The target is the regulatory protein MarR from Monoglobus pectinilyticus.

Target sequence: MSKIGSNPKISQDTYVKKTQILILKIKEALNCLLSVLPISNREYFILKTIDESMSEGNKITSSDISRQFGVSRAAVSQYISSLESEGYILRYNSENDRRRTYLITTEKAKDITRKIDSYLNKNCITVKDTMGEEKFRTMLELIEESIVIIKNISEKDKDIFS

Starting minibinder: GDDDGDDGFSPRVRRRAEAGRIWDDMEKMTDKLEKEIEKLEKEADKNEEARKKLEKVLIATLILLLIMAAFVFFFMPQ

This is the structural model for those sequences.
């Protein structure tokens, strides 16, 4: 040991470590917020899509889910089977089109998605009220600007990485 | 693209499915960026270019996570 009390590596890594800690804290906060949910985010969006299609008078199939979500037929089949076994969806055949199997949400699915929506909305309102209107609005504007910037980079660089 | 005019679903239904795709893409990108952070951390003490890239990837990851948090509040329940 050539020197006693040297701390240069602690100083050099402080910025990197602070940023990594912030990443972990945001991930933990998201996990805490979402871990209460009894279904995954993918399952939630599938249920909401089926339910909204039903409310508009439209019929929806597993093939439609695969196309709309850009997810393989095998993965969709797995999600649909899981949701069906939990009682969130039912399959049916229309008398006018027996070749197609359509999907509907059950009351159980409607109940759980309403509870999830209410939970997320209550948490959003709590954040807004705690931060105050001005800070909350500024935060949203910065996030919106970041999204626009990222979209512009993606369009500009599309050919480089394709 | 534009020849998809008869997919039979309203803009609202399509936006709901698109939101699900966007979330999945953000999760995949976050996983990718975290793996890149691990790789660059091993190289950063030896290579100044790796250190500069590590800082950029960390910032991108942080911004992406903030966007995901906002997404949960504004696009999931809507």
């Amino acid at each position: 040991m050539s020197k006693i009390g040297s701390n240069p590596k602690i100083s050099q890594d402080t910025y990197v470590k602070k940023t990594q800690i912030l990443i972990l804290k945001i991930k933990e906060a998201l996990n805490c917020l979402l871990s209460v949910l009894p279904i995954s985010n993918r399952e939630y969006f599938i249920l909401k899509t089926i339910d909204e299609s039903m409310s508009e008078g439209n019929k929806i199939t597993s093939s439609d889910i695969s196309r709309q979500f850009g997810v393989s037929r095998a993965a969709v089949s797995q999600y649909i089977s899981s949701l069906e076994s939990e009682g969130y969806i039912l399959r049916y055949n229309s008398e006018n089109d027996r070749r197609r199997t359509y999907l509907i949400t059950t009351e159980k699915a409607k109940d759980i998605t309403r509870k999830i929506d209410s939970y997320l909305n209550k948490n959003c309102i709590t954040v807004k009220d705690t931060m105050g209107e001005e800070k909350f609005r500024t935060m949203l504007e910065l996030i919106e600007e970041s999204i626009v910037i990222i979209k512009n980079i993606s369009e500009k660089d599309k050919d480089i990485f394709s | 693209g534009d020849d998809d005019g008869d997919d039979g679903f309203s803009p609202r239904v399509r936006r709901r499915a698109e939101a699900g795709r966007i979330w999945d893409d953000m999760e995949k990108m976050t996983d990718k960026l975290e793996k890149e952070i691990e790789k660059l951390e091993k190289e950063a003490d030896k290579n100044e270019e790796a250190r500069k890239k590590l800082e950029k990837v960390l910032i991108a990851t942080l911004i992406l996570l903030l966007i995901m948090a906002a997404f949960v509040f504004f696009f999931m329940p809507q």

None of these binders has been made or tested, so every structure and binding effect here is a prediction.

The first design changes the binder's Ile67 to Leu, Met68 to Phe and Gln78 to Ile. Ile67 rests against target Ile147, while Met68 only grazes target Leu30, and Gln78 target Glu52 and Asn121. Predicted affinity falls sharply, and the start remains the parent sequence. Leu67 adds target Ile143 and Phe68 settles against Leu30, but Ile78 holds nothing, and the binder's Val72 and Met76 lose contacts. The bulky ring may displace its neighbors, though no swap is tested alone.

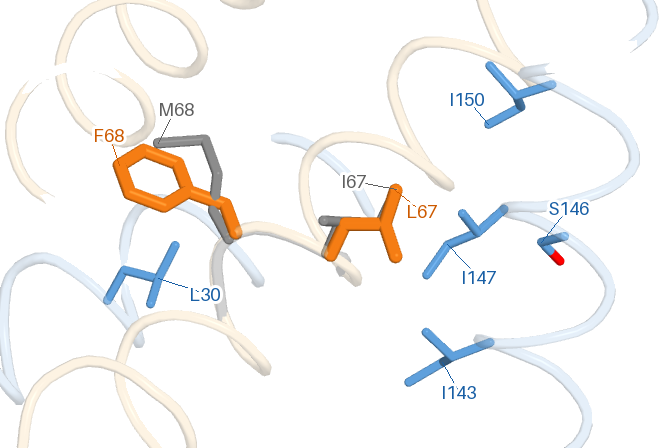
Ile67 to Leu and Met68 to Phe, with old side chains in gray, new ones in orange, and target residues including Leu30 and Ile147 in blue. Only one of the repeated predictions is pictured each time, with dashes for its possible hydrogen bonds; the text follows the consensus of the predictions, so the two can differ.

Arg14 to Tyr replaces a residue in the binder's first helix that just brushes target Gln68. Predicted binding is about the same, so the swap is left behind. Tyrosine lies more fully against Gln68, but the extra contact brings no evident benefit.

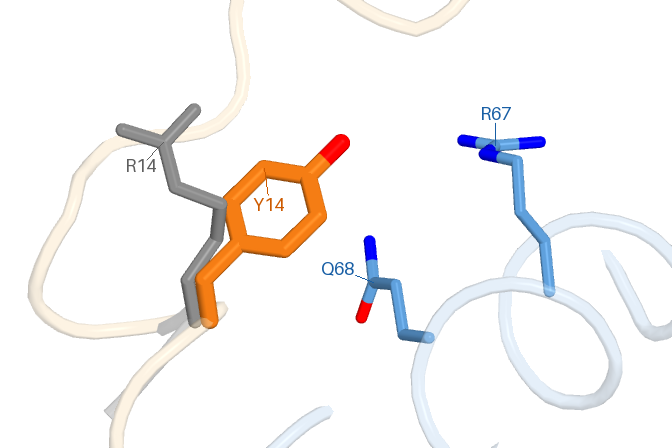
Arg14 to Tyr beside target Arg67 and Gln68.

In the binder's opening loop, Phe9 to Leu removes a ring that sits against target Ile60 and Asp64. The modelled interaction hardly changes, and the parent sequence stays. Leucine keeps Ile60 and trades Asp64 for target Gln68, suggesting that the ring is dispensable.

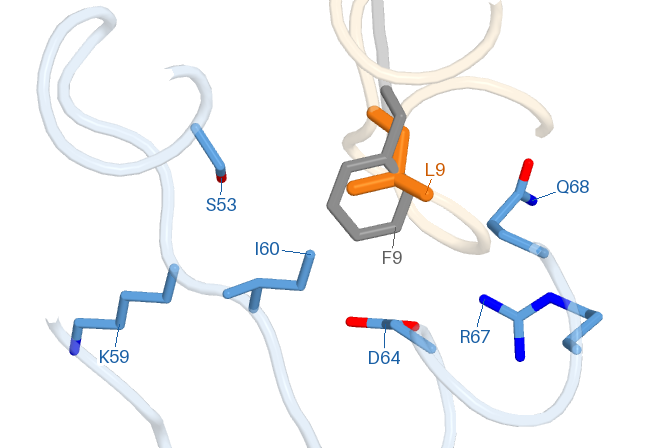
Phe9 to Leu near target Ile60, Asp64 and Gln68.

Phe9 to Asn puts a small polar side chain at the same spot by target Ile60 and Asp64. Predicted affinity holds level, and Phe9 is retained. Asparagine hydrogen-bonds to target Ser53 instead, so this loop position seems to accept quite different chemistries.

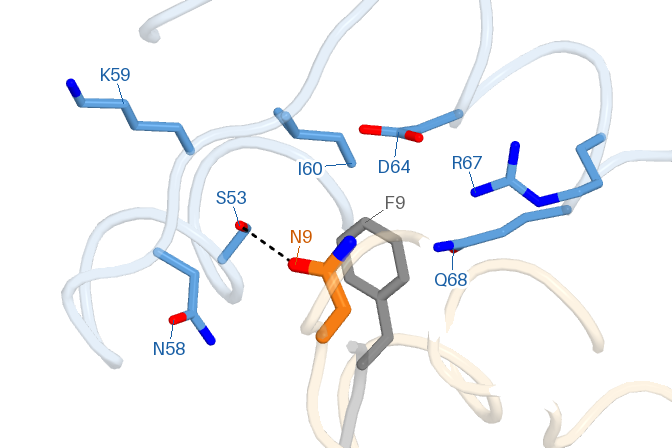
Phe9 to Asn near target Ser53, Ile60 and Asp64.

On the binder's second helix, Phe74 to Met replaces a ring touching target Cys124, Phe136 and Leu140. The swap is predicted to leave binding much as it was and is not adopted. Methionine keeps only Leu140, which suggests that the ring's wider reach adds little.

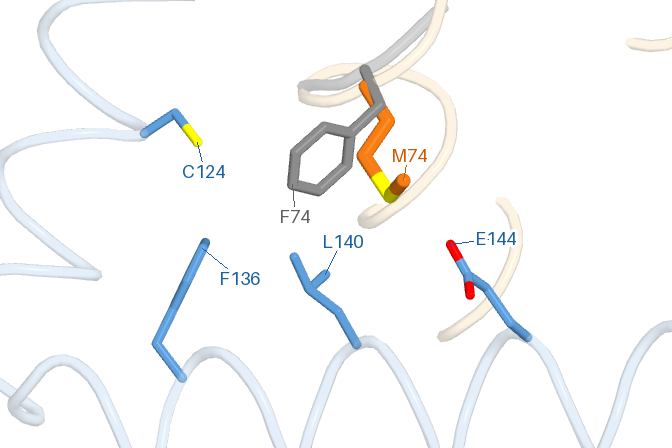
Phe74 to Met with target Cys124, Phe136 and Leu140.

Phe71 to Val shrinks a second-helix residue that leans on target Phe45. This is predicted to weaken binding, and Phe71 stays. Valine scarcely reaches Phe45, and the binder's Met76 and Pro77 let go of target Asn41 and Asn121, respectively. The meeting of aromatic rings probably steadies this end of the helix.

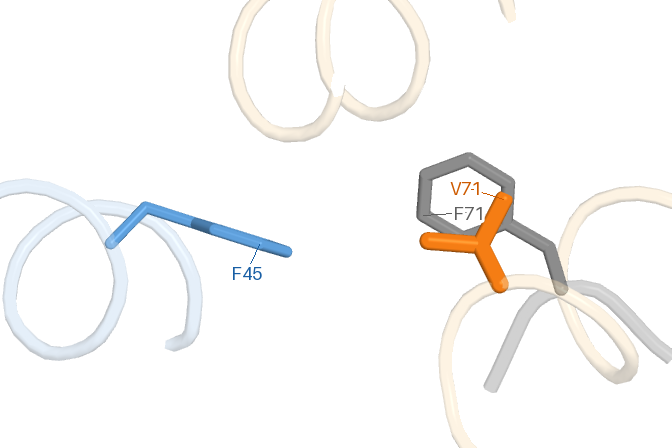
Phe71 to Val opposite target Phe45.

Glu34 to Arg reverses the charge of a first-helix residue that forms a salt bridge with target Lys27. The modelled interaction gets weaker, so the swap is dropped. Arginine finds no lasting partner, and the likely cost is trading an attractive pair for two positive charges.

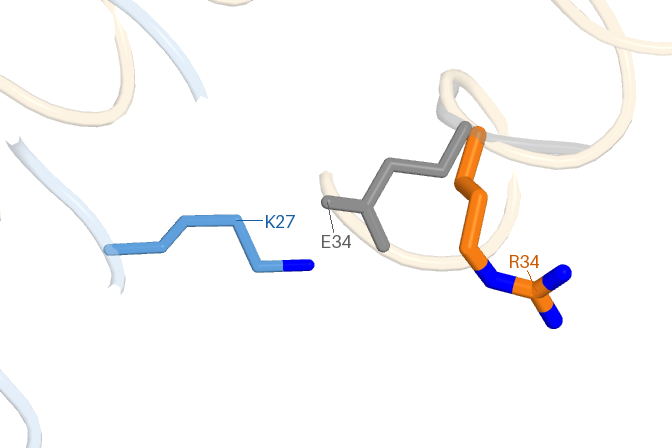
Glu34 to Arg opposite target Lys27.

The next design combines Glu55 to Met, Ile63 to Met and Ile67 to Leu on the second helix. Glu55 has no regular partner, Ile63 touches target Ser146 and Ile150, and Ile67 meets target Ile147. Predicted affinity is essentially unchanged, and the parent sequence stands. Met55 reaches target Tyr15 and Val16, while the others keep their partners. Similar hydrophobic residues seem acceptable at 63 and 67, unless gains and losses cancel.

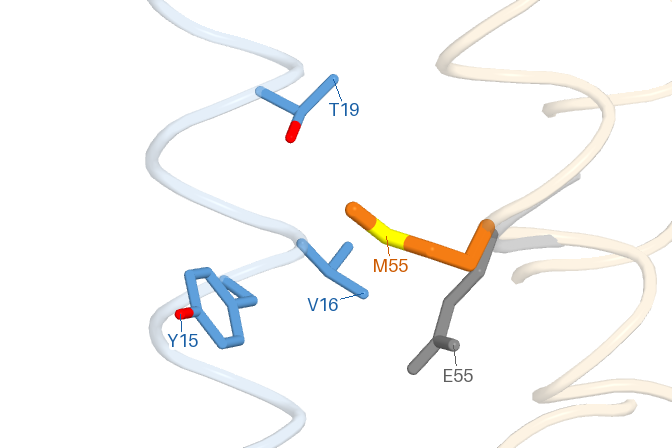
Glu55 to Met with target Tyr15, Val16 and Thr19.

Val13 to Ala, Leu62 to Phe and Pro77 to Ala span both helices and the binder's tail. Val13 contacts target Glu52 and Ser53, Leu62 target Leu22 and Ile23, and Pro77 target Asp117, Leu120 and Asn121. Together they are predicted to diminish binding and are discarded. Ala13 keeps its partners and Phe62 adds target Thr19, but Ala77 loses Asp117, and binder Phe71 parts from target Phe45. A bulkier helix face or a looser tail could be responsible.

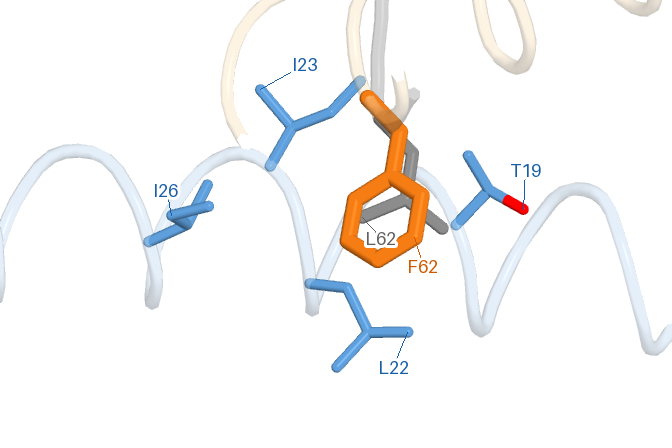
Leu62 to Phe among target Thr19, Leu22 and Ile23.

Another design makes Ile63 to Met, Leu65 to Met and Phe71 to Leu. Ile63 lies against target Ser146 and Ile150, Leu65 against target Ile23, Ile26 and Lys27, and Phe71 against target Phe45. The modelled interaction gets much weaker, and none is kept. Both methionines preserve their contacts, whereas Leu71 loses hold of the target. That echoes valine at 71 and points to the missing ring, though the methionines may contribute.

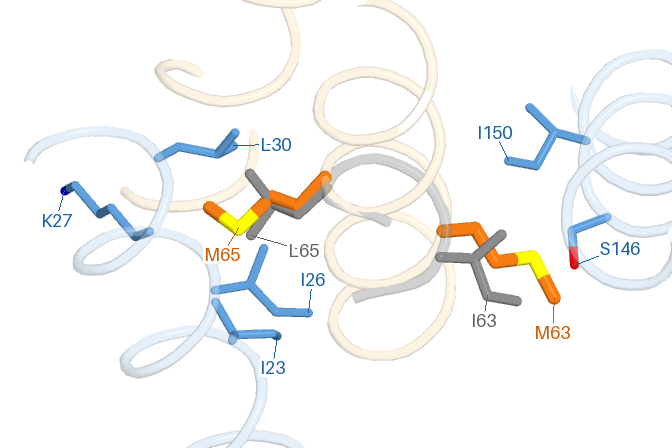
Leu65 to Met and Ile63 to Met with target Ile23, Ile26, Lys27, Ser146 and Ile150.

Phe73 to Leu trims a second-helix residue that touches target Leu33, Asn123, Cys124 and Val127. Predicted affinity rises, and this design becomes the parent sequence. Leucine retains only Leu33 and Asn123, but neighboring binder Val72 gains target Leu30 and Leu33. The smaller side chain may let the helix sit more snugly on this hydrophobic surface.

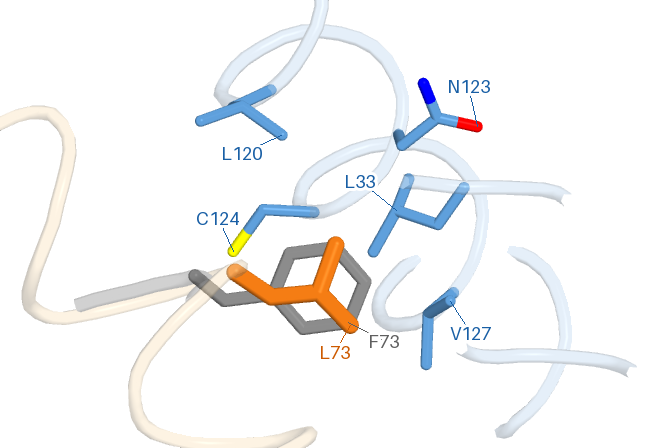
Phe73 to Leu among target Leu33, Asn123, Cys124 and Val127.

Glu55 to Asp, Leu58 to Ile and Val72 to Leu come next, all on the second helix. In the new parent sequence, Glu55 touches target Val16, Leu58 target Gln20 and Ile23, and Val72 target Leu30, Leu33, Leu34 and Leu120. The set is predicted to weaken binding greatly and is dropped. Asp55 only skims the target, Ile58 trades Ile23 for target Thr19, and Leu72 loses Leu33 and Leu120. Leucine may be too large for valine's niche, although any of the swaps could matter.

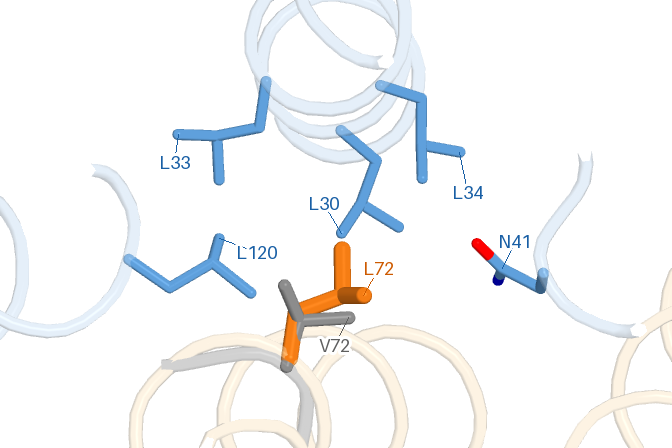
Val72 to Leu among target Leu30, Leu33, Leu34 and Leu120.

Ala69 to Val enlarges a second-helix residue that just reaches target Leu30. Predicted binding stays about level, so Ala69 remains. Valine makes fuller contact with Leu30 while binder Val72 loses it, perhaps an even exchange.

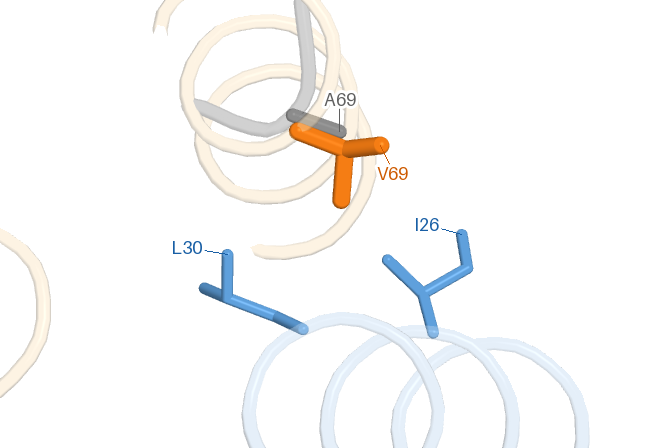
Ala69 to Val beside target Ile26 and Leu30.

Arg16 to Asn and Glu34 to Ile, on the first helix, are joined by Pro77 to Thr. Arg16 lies along target Phe45, Lys48 and Thr49 and forms a salt bridge with target Glu52. Glu34 pairs with target Lys27, and Pro77 touches target Asp117, Leu120 and Asn121. Predicted affinity falls, leaving the parent sequence in place. Asn16 keeps only Thr49, Ile34 touches Lys27 without pairing charges, and Thr77 disengages. Each loss is a plausible contributor.

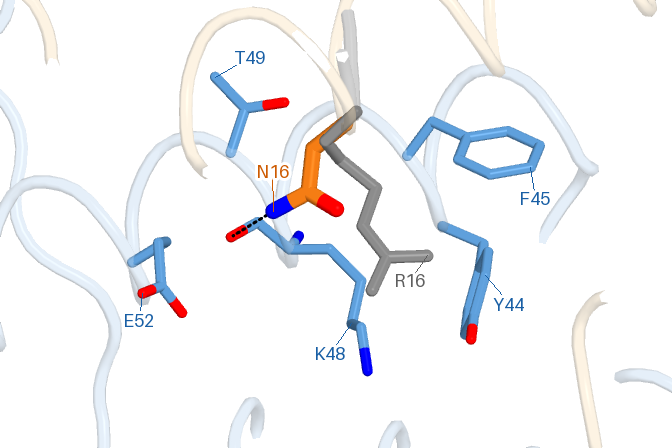
Arg16 to Asn with target Phe45, Lys48, Thr49 and Glu52.

Glu41 to Lys alters a first-helix residue that hydrogen-bonds to target Gln20. Little changes in predicted affinity, and Glu41 stays. Lysine makes only glancing contact with Gln20, so that hydrogen bond appears to count for little.

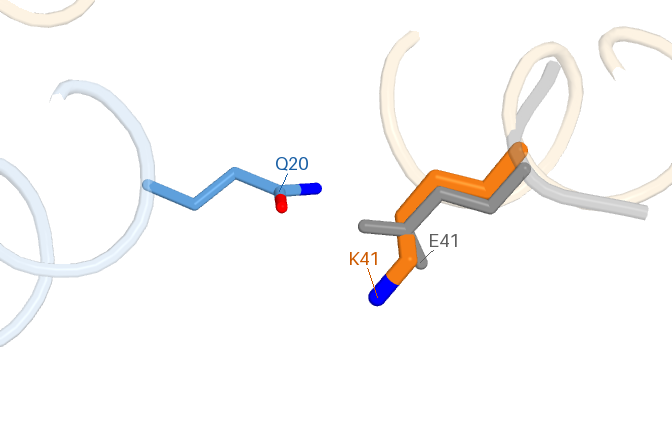
Glu41 to Lys opposite target Gln20.

Arg16 to His, Asp25 to Arg and Phe74 to Met arrive together. Arg16 pairs with target Glu52 but sits close to the positive target Lys48. Neither Asp25, on the first helix, nor Phe74 has a consistent partner in this parent sequence. The combination is predicted to boost binding, and all three swaps are carried forward.

His16 touches target Lys48, Thr49 and Glu52, while binder Arg12 takes up a salt bridge with Glu52. Met74 reaches target Phe136 and Leu140, and Arg25 stays unengaged. A mostly neutral histidine may ease repulsion from Lys48, and methionine, which made no clear difference earlier, may help beside Leu73. The credit cannot be assigned to one swap.

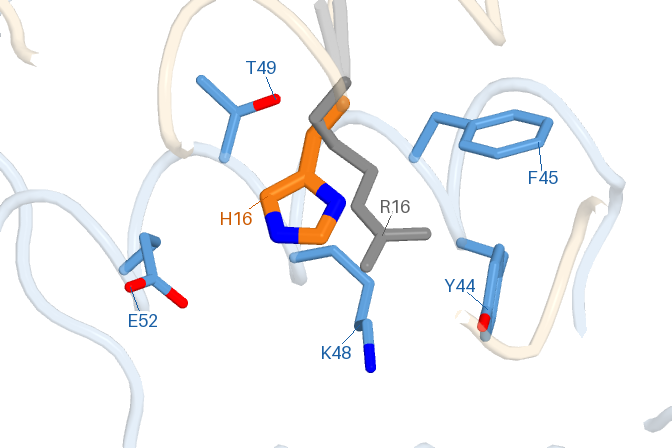
Arg16 to His with target Lys48, Thr49 and Glu52.

Met68 to Tyr replaces a second-helix residue that now rests on target Leu30. The modelled interaction gets weaker, and Met68 is retained. Tyrosine still meets Leu30, but binder Val72 loses target Leu33 and Leu34, and binder Met76 loses target Asn41. Similar losses accompanied phenylalanine here, suggesting that a rigid ring disturbs the packing further along the helix.

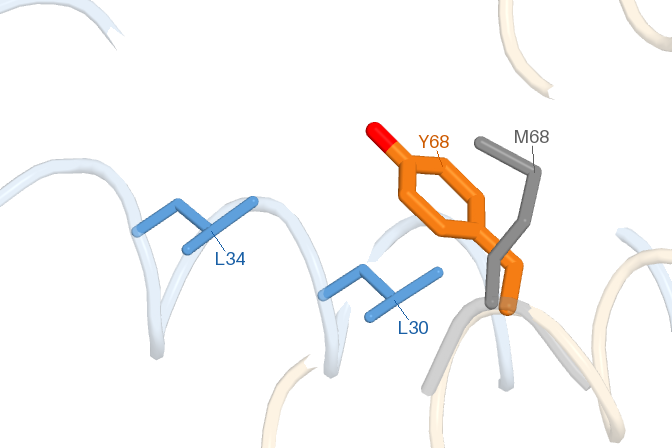
Met68 to Tyr beside target Leu30 and Leu34.

Ile67 to Lys, Ala69 to Ile and Phe71 to Met cluster on the second helix. Ile67 contacts target Ile143 and Ile147, Ala69 grazes target Leu30, and Phe71 meets target Phe45. Predicted affinity falls steeply, and the parent sequence stands. Ile69 gains contact with target Ile26 and Leu30, but Lys67 loses Ile143 and Met71 hardly reaches Phe45. A charge on a hydrophobic patch and the lost ring are both likely costs.

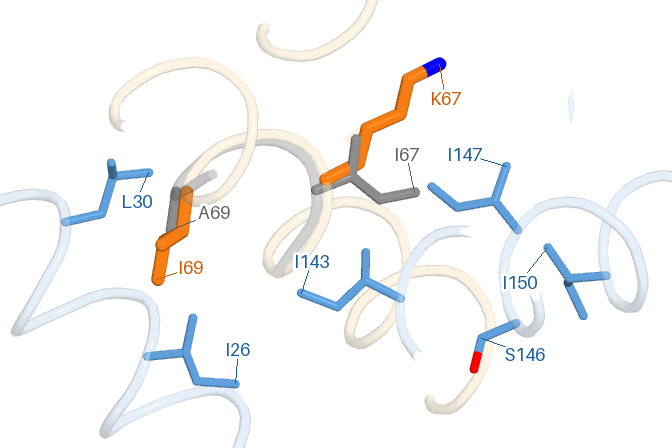
Ile67 to Lys and Ala69 to Ile with target Ile26, Leu30, Ile143 and Ile147.

Phe9 to Tyr, Arg14 to Gln and Glu34 to Arg alter the opening loop and first helix. Phe9 touches target Ser53, Ile60 and Asp64, Arg14 brushes target Gln68, and Glu34 pairs with target Lys27. The swaps are predicted to diminish binding severely and are not kept. This binder cannot be placed reliably on the target, so contacts cannot explain the result, though Glu34 to Arg was already unfavorable alone.

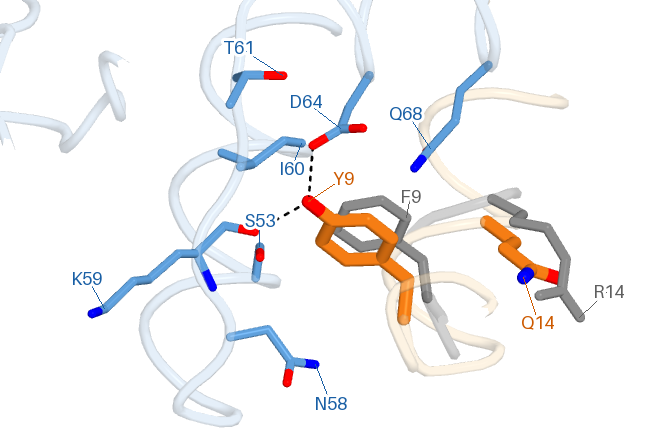
Phe9 to Tyr and Arg14 to Gln with target Ser53, Ile60, Asp64 and Gln68.

The best design overall carries Arg16 to His, Asp25 to Arg, Phe73 to Leu and Phe74 to Met. It is predicted to bind more strongly than the start, and its interface is modelled with confidence.

Final sequence: GDDDGDDGFSPRVRRHAEAGRIWDRMEKMTDKLEKEIEKLEKEADKNEEARKKLEKVLIATLILLLIMAAFVLMFMPQ

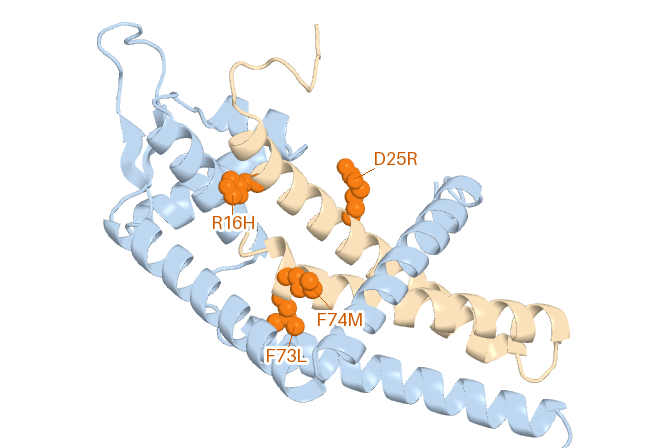
The whole final complex, with the target in pale blue, the binder in pale orange and the side chains that differ from the start as orange spheres.

For this target, the predictions favor a hydrophobic second helix with closely fitted side chains. The binder's Leu58, Leu62 and Leu65 gather around target Ile23, Ile67 covers target Ile143 and Ile147, and Met76 and Pro77 lie by target Leu120. Between them, the preferred pattern is a flexible methionine at 68, an aromatic ring at 71 facing target Phe45, a compact valine at 72 and leucine at 73, though the case for Val72 rests on a combined design.

On the first helix, the predictions favor an acidic residue at 34 opposite target Lys27. Histidine at 16 is favored as part of a set with Arg25 and Met74, while binder positions 9, 14 and 41 tolerate the single swaps tried. The clearest things to avoid are a ring at 68, loss of the ring at 71 and a positive charge at 34. With less certainty, the predictions also argue against a charge at 67, extra bulk at 72 and replacing Pro77.